# Mutating a nanobody against an IS110-like transposase domain

The starting design is a nanobody that sits on its target, a transposase IS110-like N-terminal domain-containing protein, mainly through its long CDR3 loop.

Target sequence: MEILIERCCGLDVHKKSITACIITPKGKEIRSFETLTRRLVDLVDWIKSERCSHVAMESTGDYWKPIYNLLELEDVKPIVVNAQHIKAVPGEKRM

Starting binder: QVQLQESGGGLVQTGGSLRLSCKASGRTSGIVVMAWSRQAPGKQREFVASIIVSDGTTYYSGSVKGRFTVSRDNAKETVYLQMNDLKPEDSAVYYCAALSVSRRGGRLEPDRYWGRGTQVTVSS

Folding the sequences together gives this model.
Amino acid sequence: MEILIERCCGLDVHKKSITACIITPKGKEIRSFETLTRRLVDLVDWIKSERCSHVAMESTGDYWKPIYNLLELEDVKPIVVNAQHIKAVPGEKRM
Amino acid sequence: QVQLQESGGGLVQTGGSLRLSCKASGRTSGIVVMAWSRQAPGKQREFVASIIVSDGTTYYSGSVKGRFTVSRDNAKETVYLQMNDLKPEDSAVYYCAALSVSRRGGRLEPDRYWGRGTQVTVSS
Repeated sequence: MEILIERCCGLDVHKKSITACIITPKGKEIRSFETLTRRLVDLVDWIKSERCSHVAMESTGDYWKPIYNLLELEDVKPIVVNAQHIKAVPGEKRM
Repeated sequence: QVQLQESGGGLVQTGGSLRLSCKASGRTSGIVVMAWSRQAPGKQREFVASIIVSDGTTYYSGSVKGRFTVSRDNAKETVYLQMNDLKPEDSAVYYCAALSVSRRGGRLEPDRYWGRGTQVTVSS
């Protein structure tokens, strides 16, 4: 199993949807999933199939907890991040 | 946007110890993981250790567990790798890496950054 930081996932978790961005040596891929139990399993399956070593997620509300629990069960390293630390970088607006 | 600078590599005898340092600079507020990987000549790069910035949780490869310790100084944006009971198979270029997250187009996107590496050589 490849456990390099080269394969990582960011999750943007909302009440009804999760947007996932996986980065690998091949590039970035973005998918969206509904926050239904079956769709969360599909998300975790995708993360595992890409052999992601880490999954970062924002802790908005309680909607992140089901996916966090699934990731722990599957031995994928979940990370809950402070929203203040992931705000847009000043001066990076594109016009 | 993130620069990583490793230090502390060198030559050490089997059974010895060495401490690597990695200082992060630039736009470091989005860093969520700092990690060490290594690559020996003719081999694929392999994971060594990582630490979660927010809570200090650590992870280790099986080959180094119990011998290496990763830690972090939050105030200095620096991660360390304490390497004990070193073996010749630990000889490699050690790379510091950072997993950062940012918002781009309203999405949470990961980015990865790597340092230039520091050579560790363990003599018999």

Every structure here is a prediction, and every binding outcome is computed rather than measured. Residues are numbered sequentially along each chain, not by an antibody scheme.

In the binder's CDR3, L99, L108 and P110 cover a largely hydrophobic surface that includes target I5, C8, C9, L11, C21, I23 and M57. Binder R103 forms salt bridges with target D12 and E58, and binder E109 with target K28. Framework residues F47 and W114 meet the target's N-terminal loop. Each step mutates the parent sequence, meaning the best design so far.

## Step 1: R107->V

Should the binder carry R107->V, its predicted affinity will rise. Arginine lies against target T19 and I30, whereas valine touches C21 and I30. A nonpolar side chain probably suits this patch better than a positive charge near target K28. The mutation is kept.

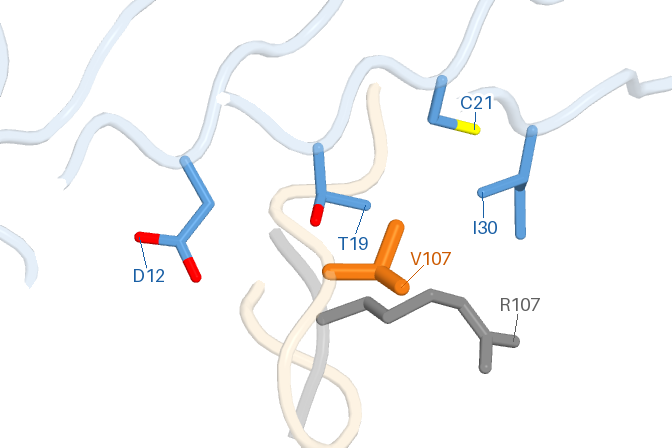
R107->V beside target T19, C21 and I30, with the old side chain gray, the new one orange and target residues blue. These views use one predicted model apiece and draw its polar contacts as dashes; the text counts only contacts that most of the models share.

## Step 2: L108->D + R112->Y

L108->D + R112->Y: a far worse binder in the prediction. In the parent, L108 rests on target G10, L11, A56 and M57, and R112 on target I5, E6 and I23. The variant cannot be placed reliably. Burying aspartate in a nonpolar site is a plausible cause, though this pair alone cannot establish it. Both mutations are dropped.

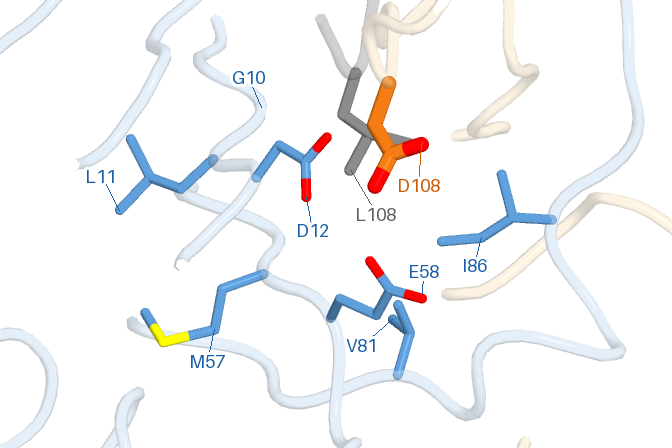
L108->D among target G10, L11, D12 and M57.

## Step 3: V107->Y + R112->Y

The model suggests that V107->Y + R112->Y leaves affinity higher than before. Binder Y107 retains target C21 and I30 and adds a hydrogen bond to K28. Binder Y112 still covers target I5, E6 and I23, but lacks arginine's hydrogen bond to the E6 backbone. Both tyrosines enter the parent sequence, and their joint success points to aspartate as the problem in step 2.

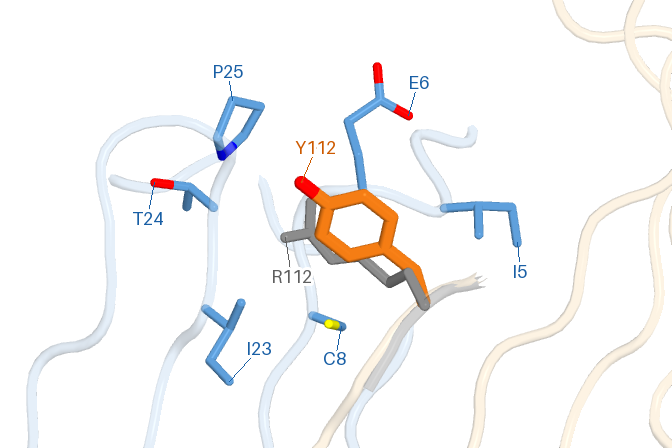
R112->Y beside target I5, E6 and I23.

## Step 4: L99->K

Following L99->K, the binder is predicted to bind more strongly. Leucine touches target C8 and H54. Lysine instead lies along target I5 and hydrogen-bonds to the backbone of L4, I5 and R7. Its amino group likely satisfies carbonyl oxygens in this loop, which leucine cannot do. K99 is carried forward.

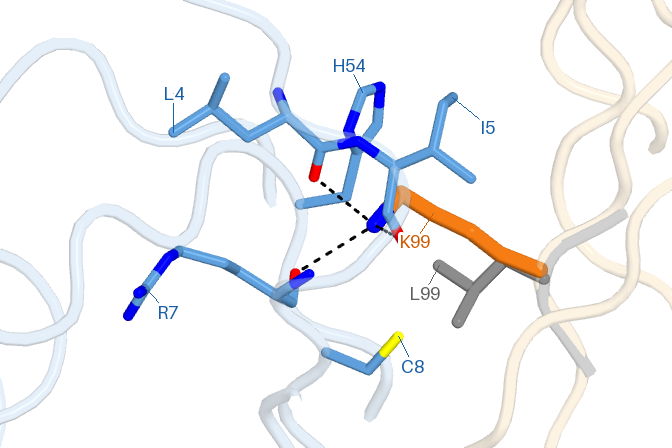
L99->K beside target L4, I5, R7, C8 and H54.

## Step 5: L108->F

The L108->F variant is expected to perform worse than the parent sequence. Phenylalanine keeps leucine's contacts with target G10, A56 and M57 and also reaches L11, D12, E58 and V81. However, binder R27 and S29 lose their hydrogen bonds to the target backbone, suggesting that the bulkier ring shifts the binder. Leucine stays.

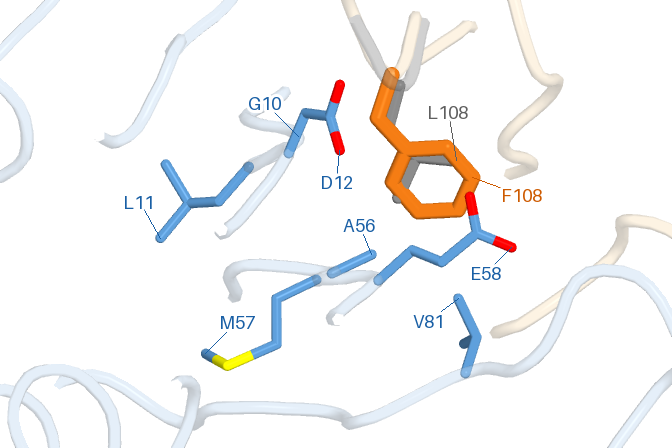
L108->F among target G10, A56, M57 and V81.

## Step 6: Y59->I

Should the binder carry Y59->I, its modelled affinity will hold roughly steady. Tyrosine touches target M1 and I3, and isoleucine only I3, so the M1 contact appears dispensable. The parent is unchanged.

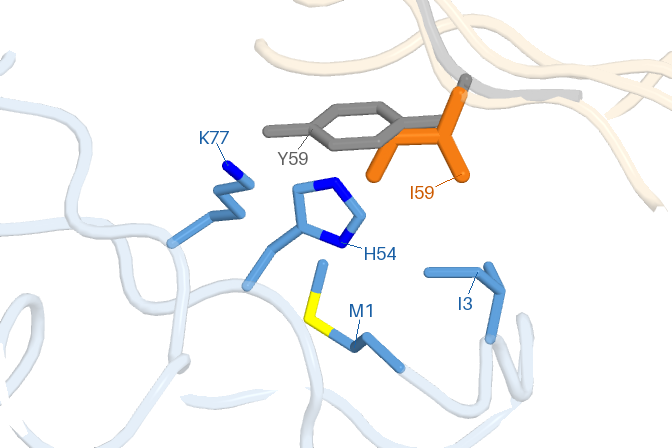
Y59->I near target M1 and I3.

## Step 7: E109->Q + Y112->F

E109->Q + Y112->F: a worse binder, as computed. Glutamine reduces the salt bridge with target K28 to a hydrogen bond and leaves I23. Phenylalanine keeps target E6 and C8 and adds I23. Either the lost charge or the lost hydroxyl could be responsible, and neither mutation is kept.

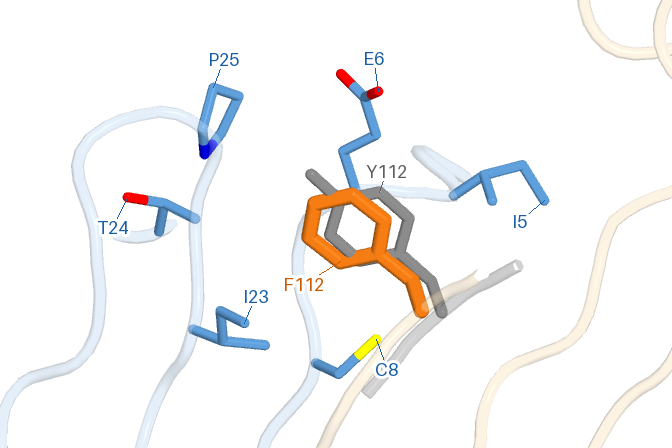
Y112->F beside target E6, C8 and I23.

## Step 8: S54->R + P110->R

The model suggests that S54->R + P110->R leaves affinity far lower than before. Binder S54 only grazes target I79, while P110 nestles against target C8, C9, C21 and I23. No dependable complex emerges, perhaps because that nonpolar site cannot accommodate arginine, although position 54 may also contribute. The pair is discarded.

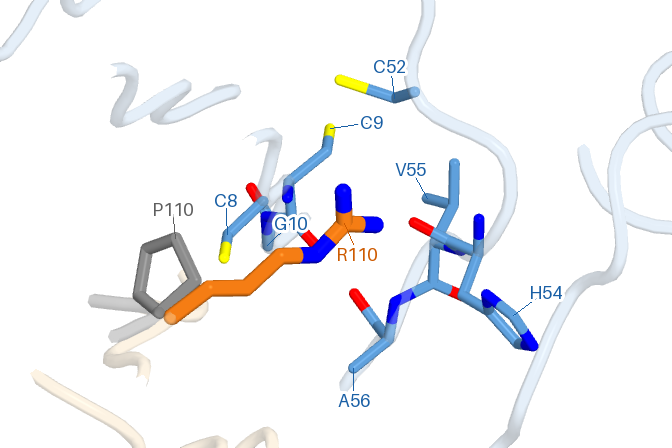
P110->R overlaid on the parent's pose, near target C8, C9 and G10.

## Step 9: Y59->S + L108->I

Following Y59->S + L108->I, predicted binding is about as strong as before. Serine loses target M1 and scarcely reaches I3. Isoleucine keeps target G10 but trades A56 and M57 for L11, D12 and E58. The site seems to accept another aliphatic side chain of leucine's size, but the parent stands.

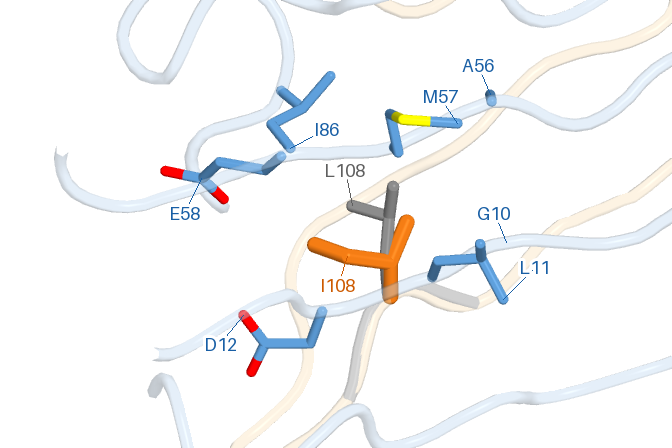
L108->I among target G10, L11, D12 and E58.

## Step 10: R27->Y

The R27->Y variant is predicted to perform on par with the parent sequence. Both residues hydrogen-bond to the backbone of target K87. Tyrosine also leans against that residue, without evident benefit, and is not adopted.

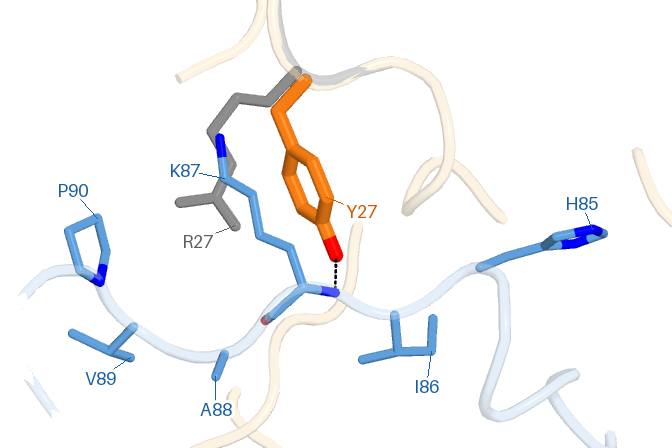
R27->Y beside target H85, K87 and V89.

## Step 11: Y112->R

Should the binder carry the reversion Y112->R, its computed affinity will fall. Arginine keeps target E6 and C8 and adds I5, but binder K99 loses its hydrogen bond to target I5, and binder W114 its packing against target E6. This isolates a benefit of tyrosine, which may help seat its neighbours. Y112 stays.

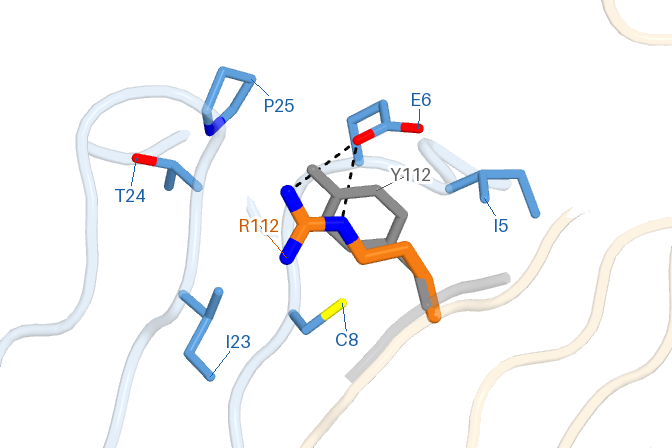
Y112->R beside target I5, E6 and C8.

## Step 12: V32->K

V32->K: a far worse binder, by prediction. Valine only brushes target I79 and V81, yet the lysine variant has no trustworthy placement. A long, charged side chain may fit poorly beside these hydrophobic residues. Valine is retained.

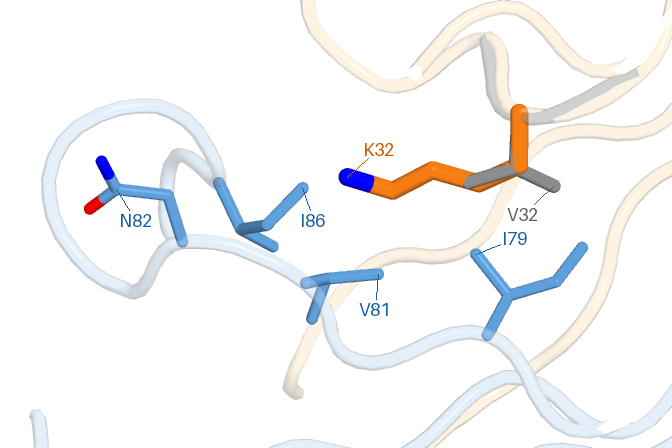
V32->K overlaid on the parent's pose, near target I79 and V81.

## Step 13: D55->W

The model suggests that D55->W leaves affinity much lower than before. Aspartate makes only marginal contact with target K77, and the variant's position is uncertain, so the contacts do not explain a loss this large. Aspartate remains.

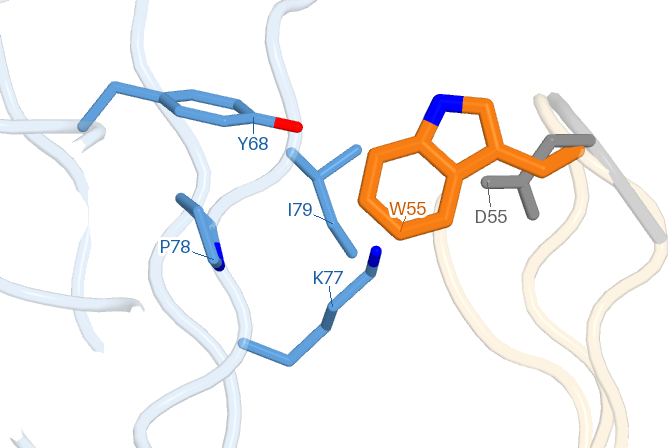
D55->W overlaid on the parent's pose, near target Y68, K77 and I79.

## Step 14: I52->D + K99->L

Following I52->D + K99->L, the binder is expected to bind more weakly. Aspartate replaces packing against target H54, K77 and I79 with a hydrogen bond to H54 and a salt bridge to K77. Leucine touches target I5 and C8 but forfeits lysine's bonds to the backbone. Given step 4, the reversion could account for the decline, leaving aspartate's effect unresolved. Neither is kept.

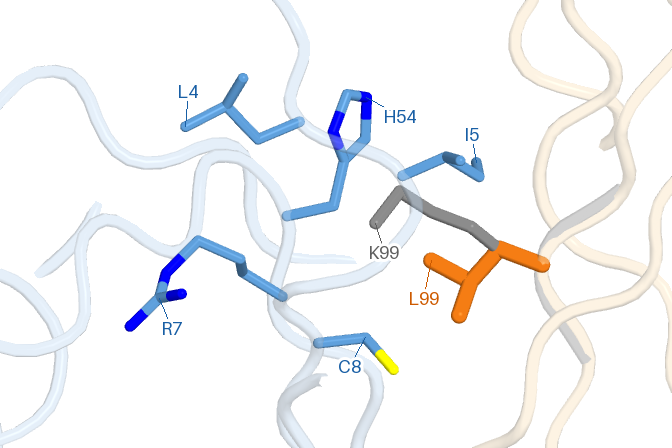
K99->L beside target L4, I5, R7 and C8.

## Step 15: R103->F

The R103->F variant performs far worse than the parent sequence in the model. Arginine pairs with target D12 and E58 and touches A88, while its backbone hydrogen-bonds to those of K87 and V89. Phenylalanine cannot form the salt bridges, which may be why no convincing complex appears. It is rejected.

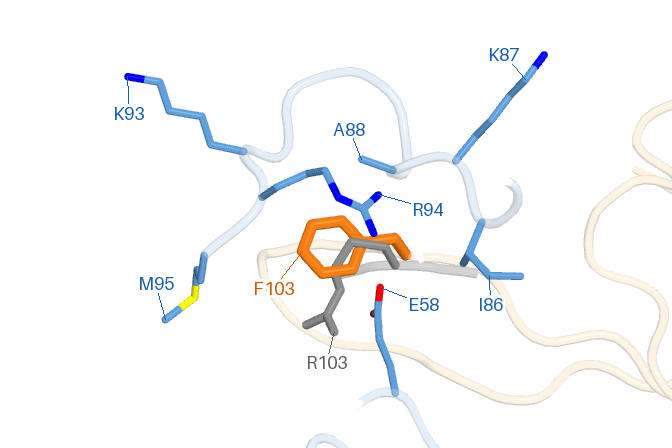
R103->F overlaid on the parent's pose, near target E58, K87 and A88.

## Step 16: R103->Y

Should the binder carry R103->Y, its predicted affinity will fall sharply. Again the binding geometry is unresolved. A hydroxyl on the ring apparently cannot replace a positive charge beside target D12 and E58, and arginine stays.

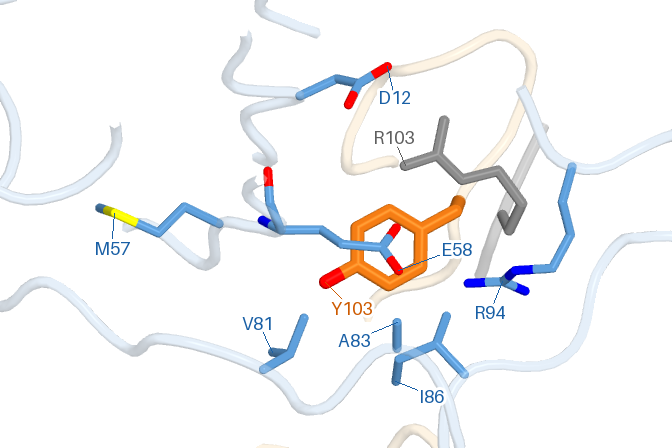
R103->Y overlaid on the parent's pose, near target D12, E58 and I86.

## Step 17: S102->D + Y112->W

S102->D + Y112->W: a much worse binder, as modelled. In the parent, S102 skims target I86, K87 and V89, and Y112 rests on target E6 and C8. The variant gives no reliable structure for judging whether added charge or added bulk is at fault. Both are dropped.

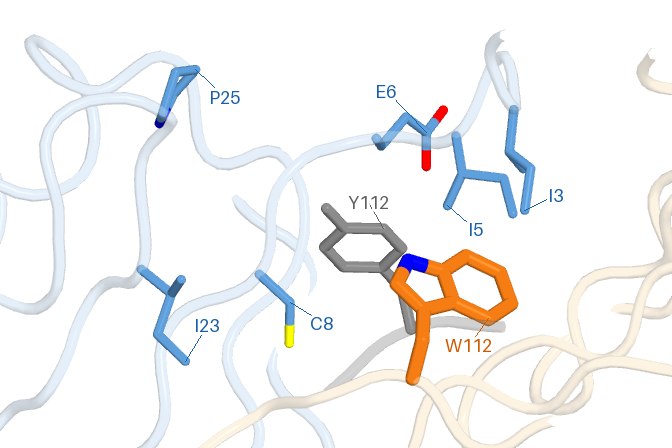
Y112->W near target E6, C8 and I23.

## Step 18: K99->R + S102->P

The model suggests that K99->R + S102->P leaves affinity far below the parent's. The new contacts cannot be read with confidence. Arginine might not fit where lysine bonds to target L4, I5 and R7, or proline might distort the backbone next to binder R103. The parent holds.

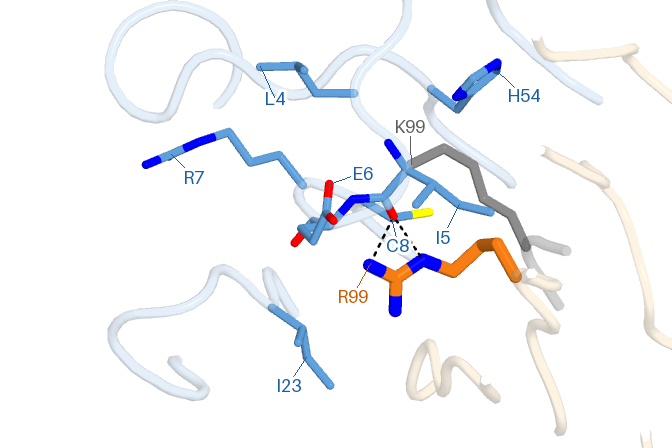
K99->R near target L4, I5 and R7.

## Step 19: G105->L

Following G105->L, computed binding is about as strong as before. Glycine's backbone hydrogen-bonds to target E92, whereas leucine makes no consistent contact, so that bond seems to matter little. Glycine is retained.

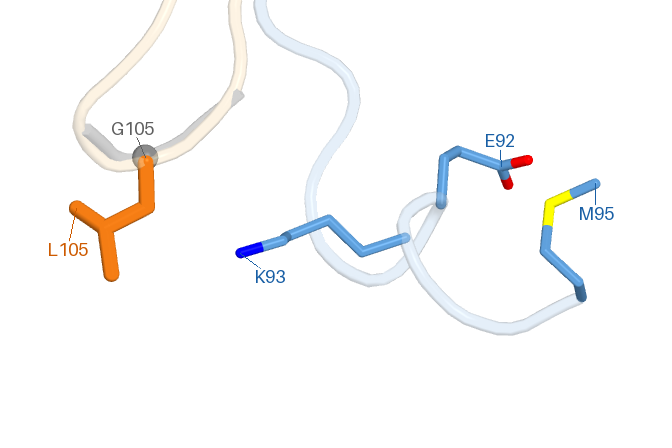
G105->L near target E92, K93 and M95.

## The design with L99->K + R107->Y + R112->Y

The best design is the parent sequence established in step 4. It is predicted to bind far better than the start, with a confidently modelled interface.

Final binder: QVQLQESGGGLVQTGGSLRLSCKASGRTSGIVVMAWSRQAPGKQREFVASIIVSDGTTYYSGSVKGRFTVSRDNAKETVYLQMNDLKPEDSAVYYCAAKSVSRRGGYLEPDYYWGRGTQVTVSS

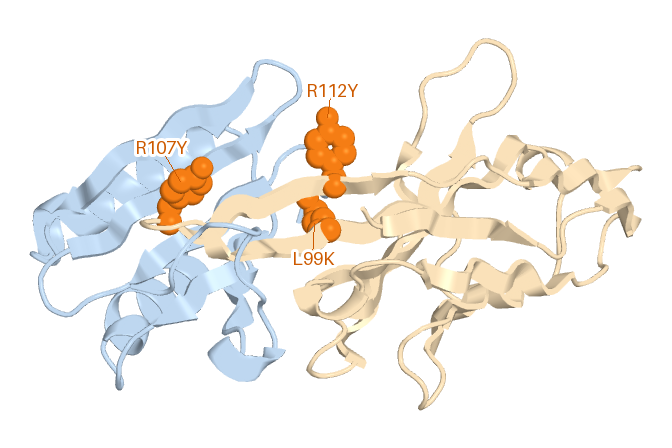
The whole final complex, with the target pale blue, the binder pale orange and side chains that differ from the start as orange spheres.

## What the target asks of a binder

The predictions favor a CDR3 that covers the target's nonpolar strand surface and anchors itself with polar contacts around it. For packing, they favor proline at binder position 110 and a leucine-sized aliphatic residue at 108. For anchoring, they favor lysine at 99 against the target's N-terminal backbone, arginine at 103 against target D12 and E58, and possibly glutamate at 109 against target K28. Tyrosine is preferred to arginine at binder position 112, as is valine or tyrosine at 107. Positions 27, 59 and 105 tolerate the substitutions tried.

In the binder, the predictions disfavor aromatic residues at 103, phenylalanine at 108, lysine at 32 and tryptophan at 55. Paired mutations also caution, less certainly, against charge at 108 or 110 and against replacing S102. Extra contacts do not by themselves raise predicted affinity, and a residue with little contact is not necessarily free to change.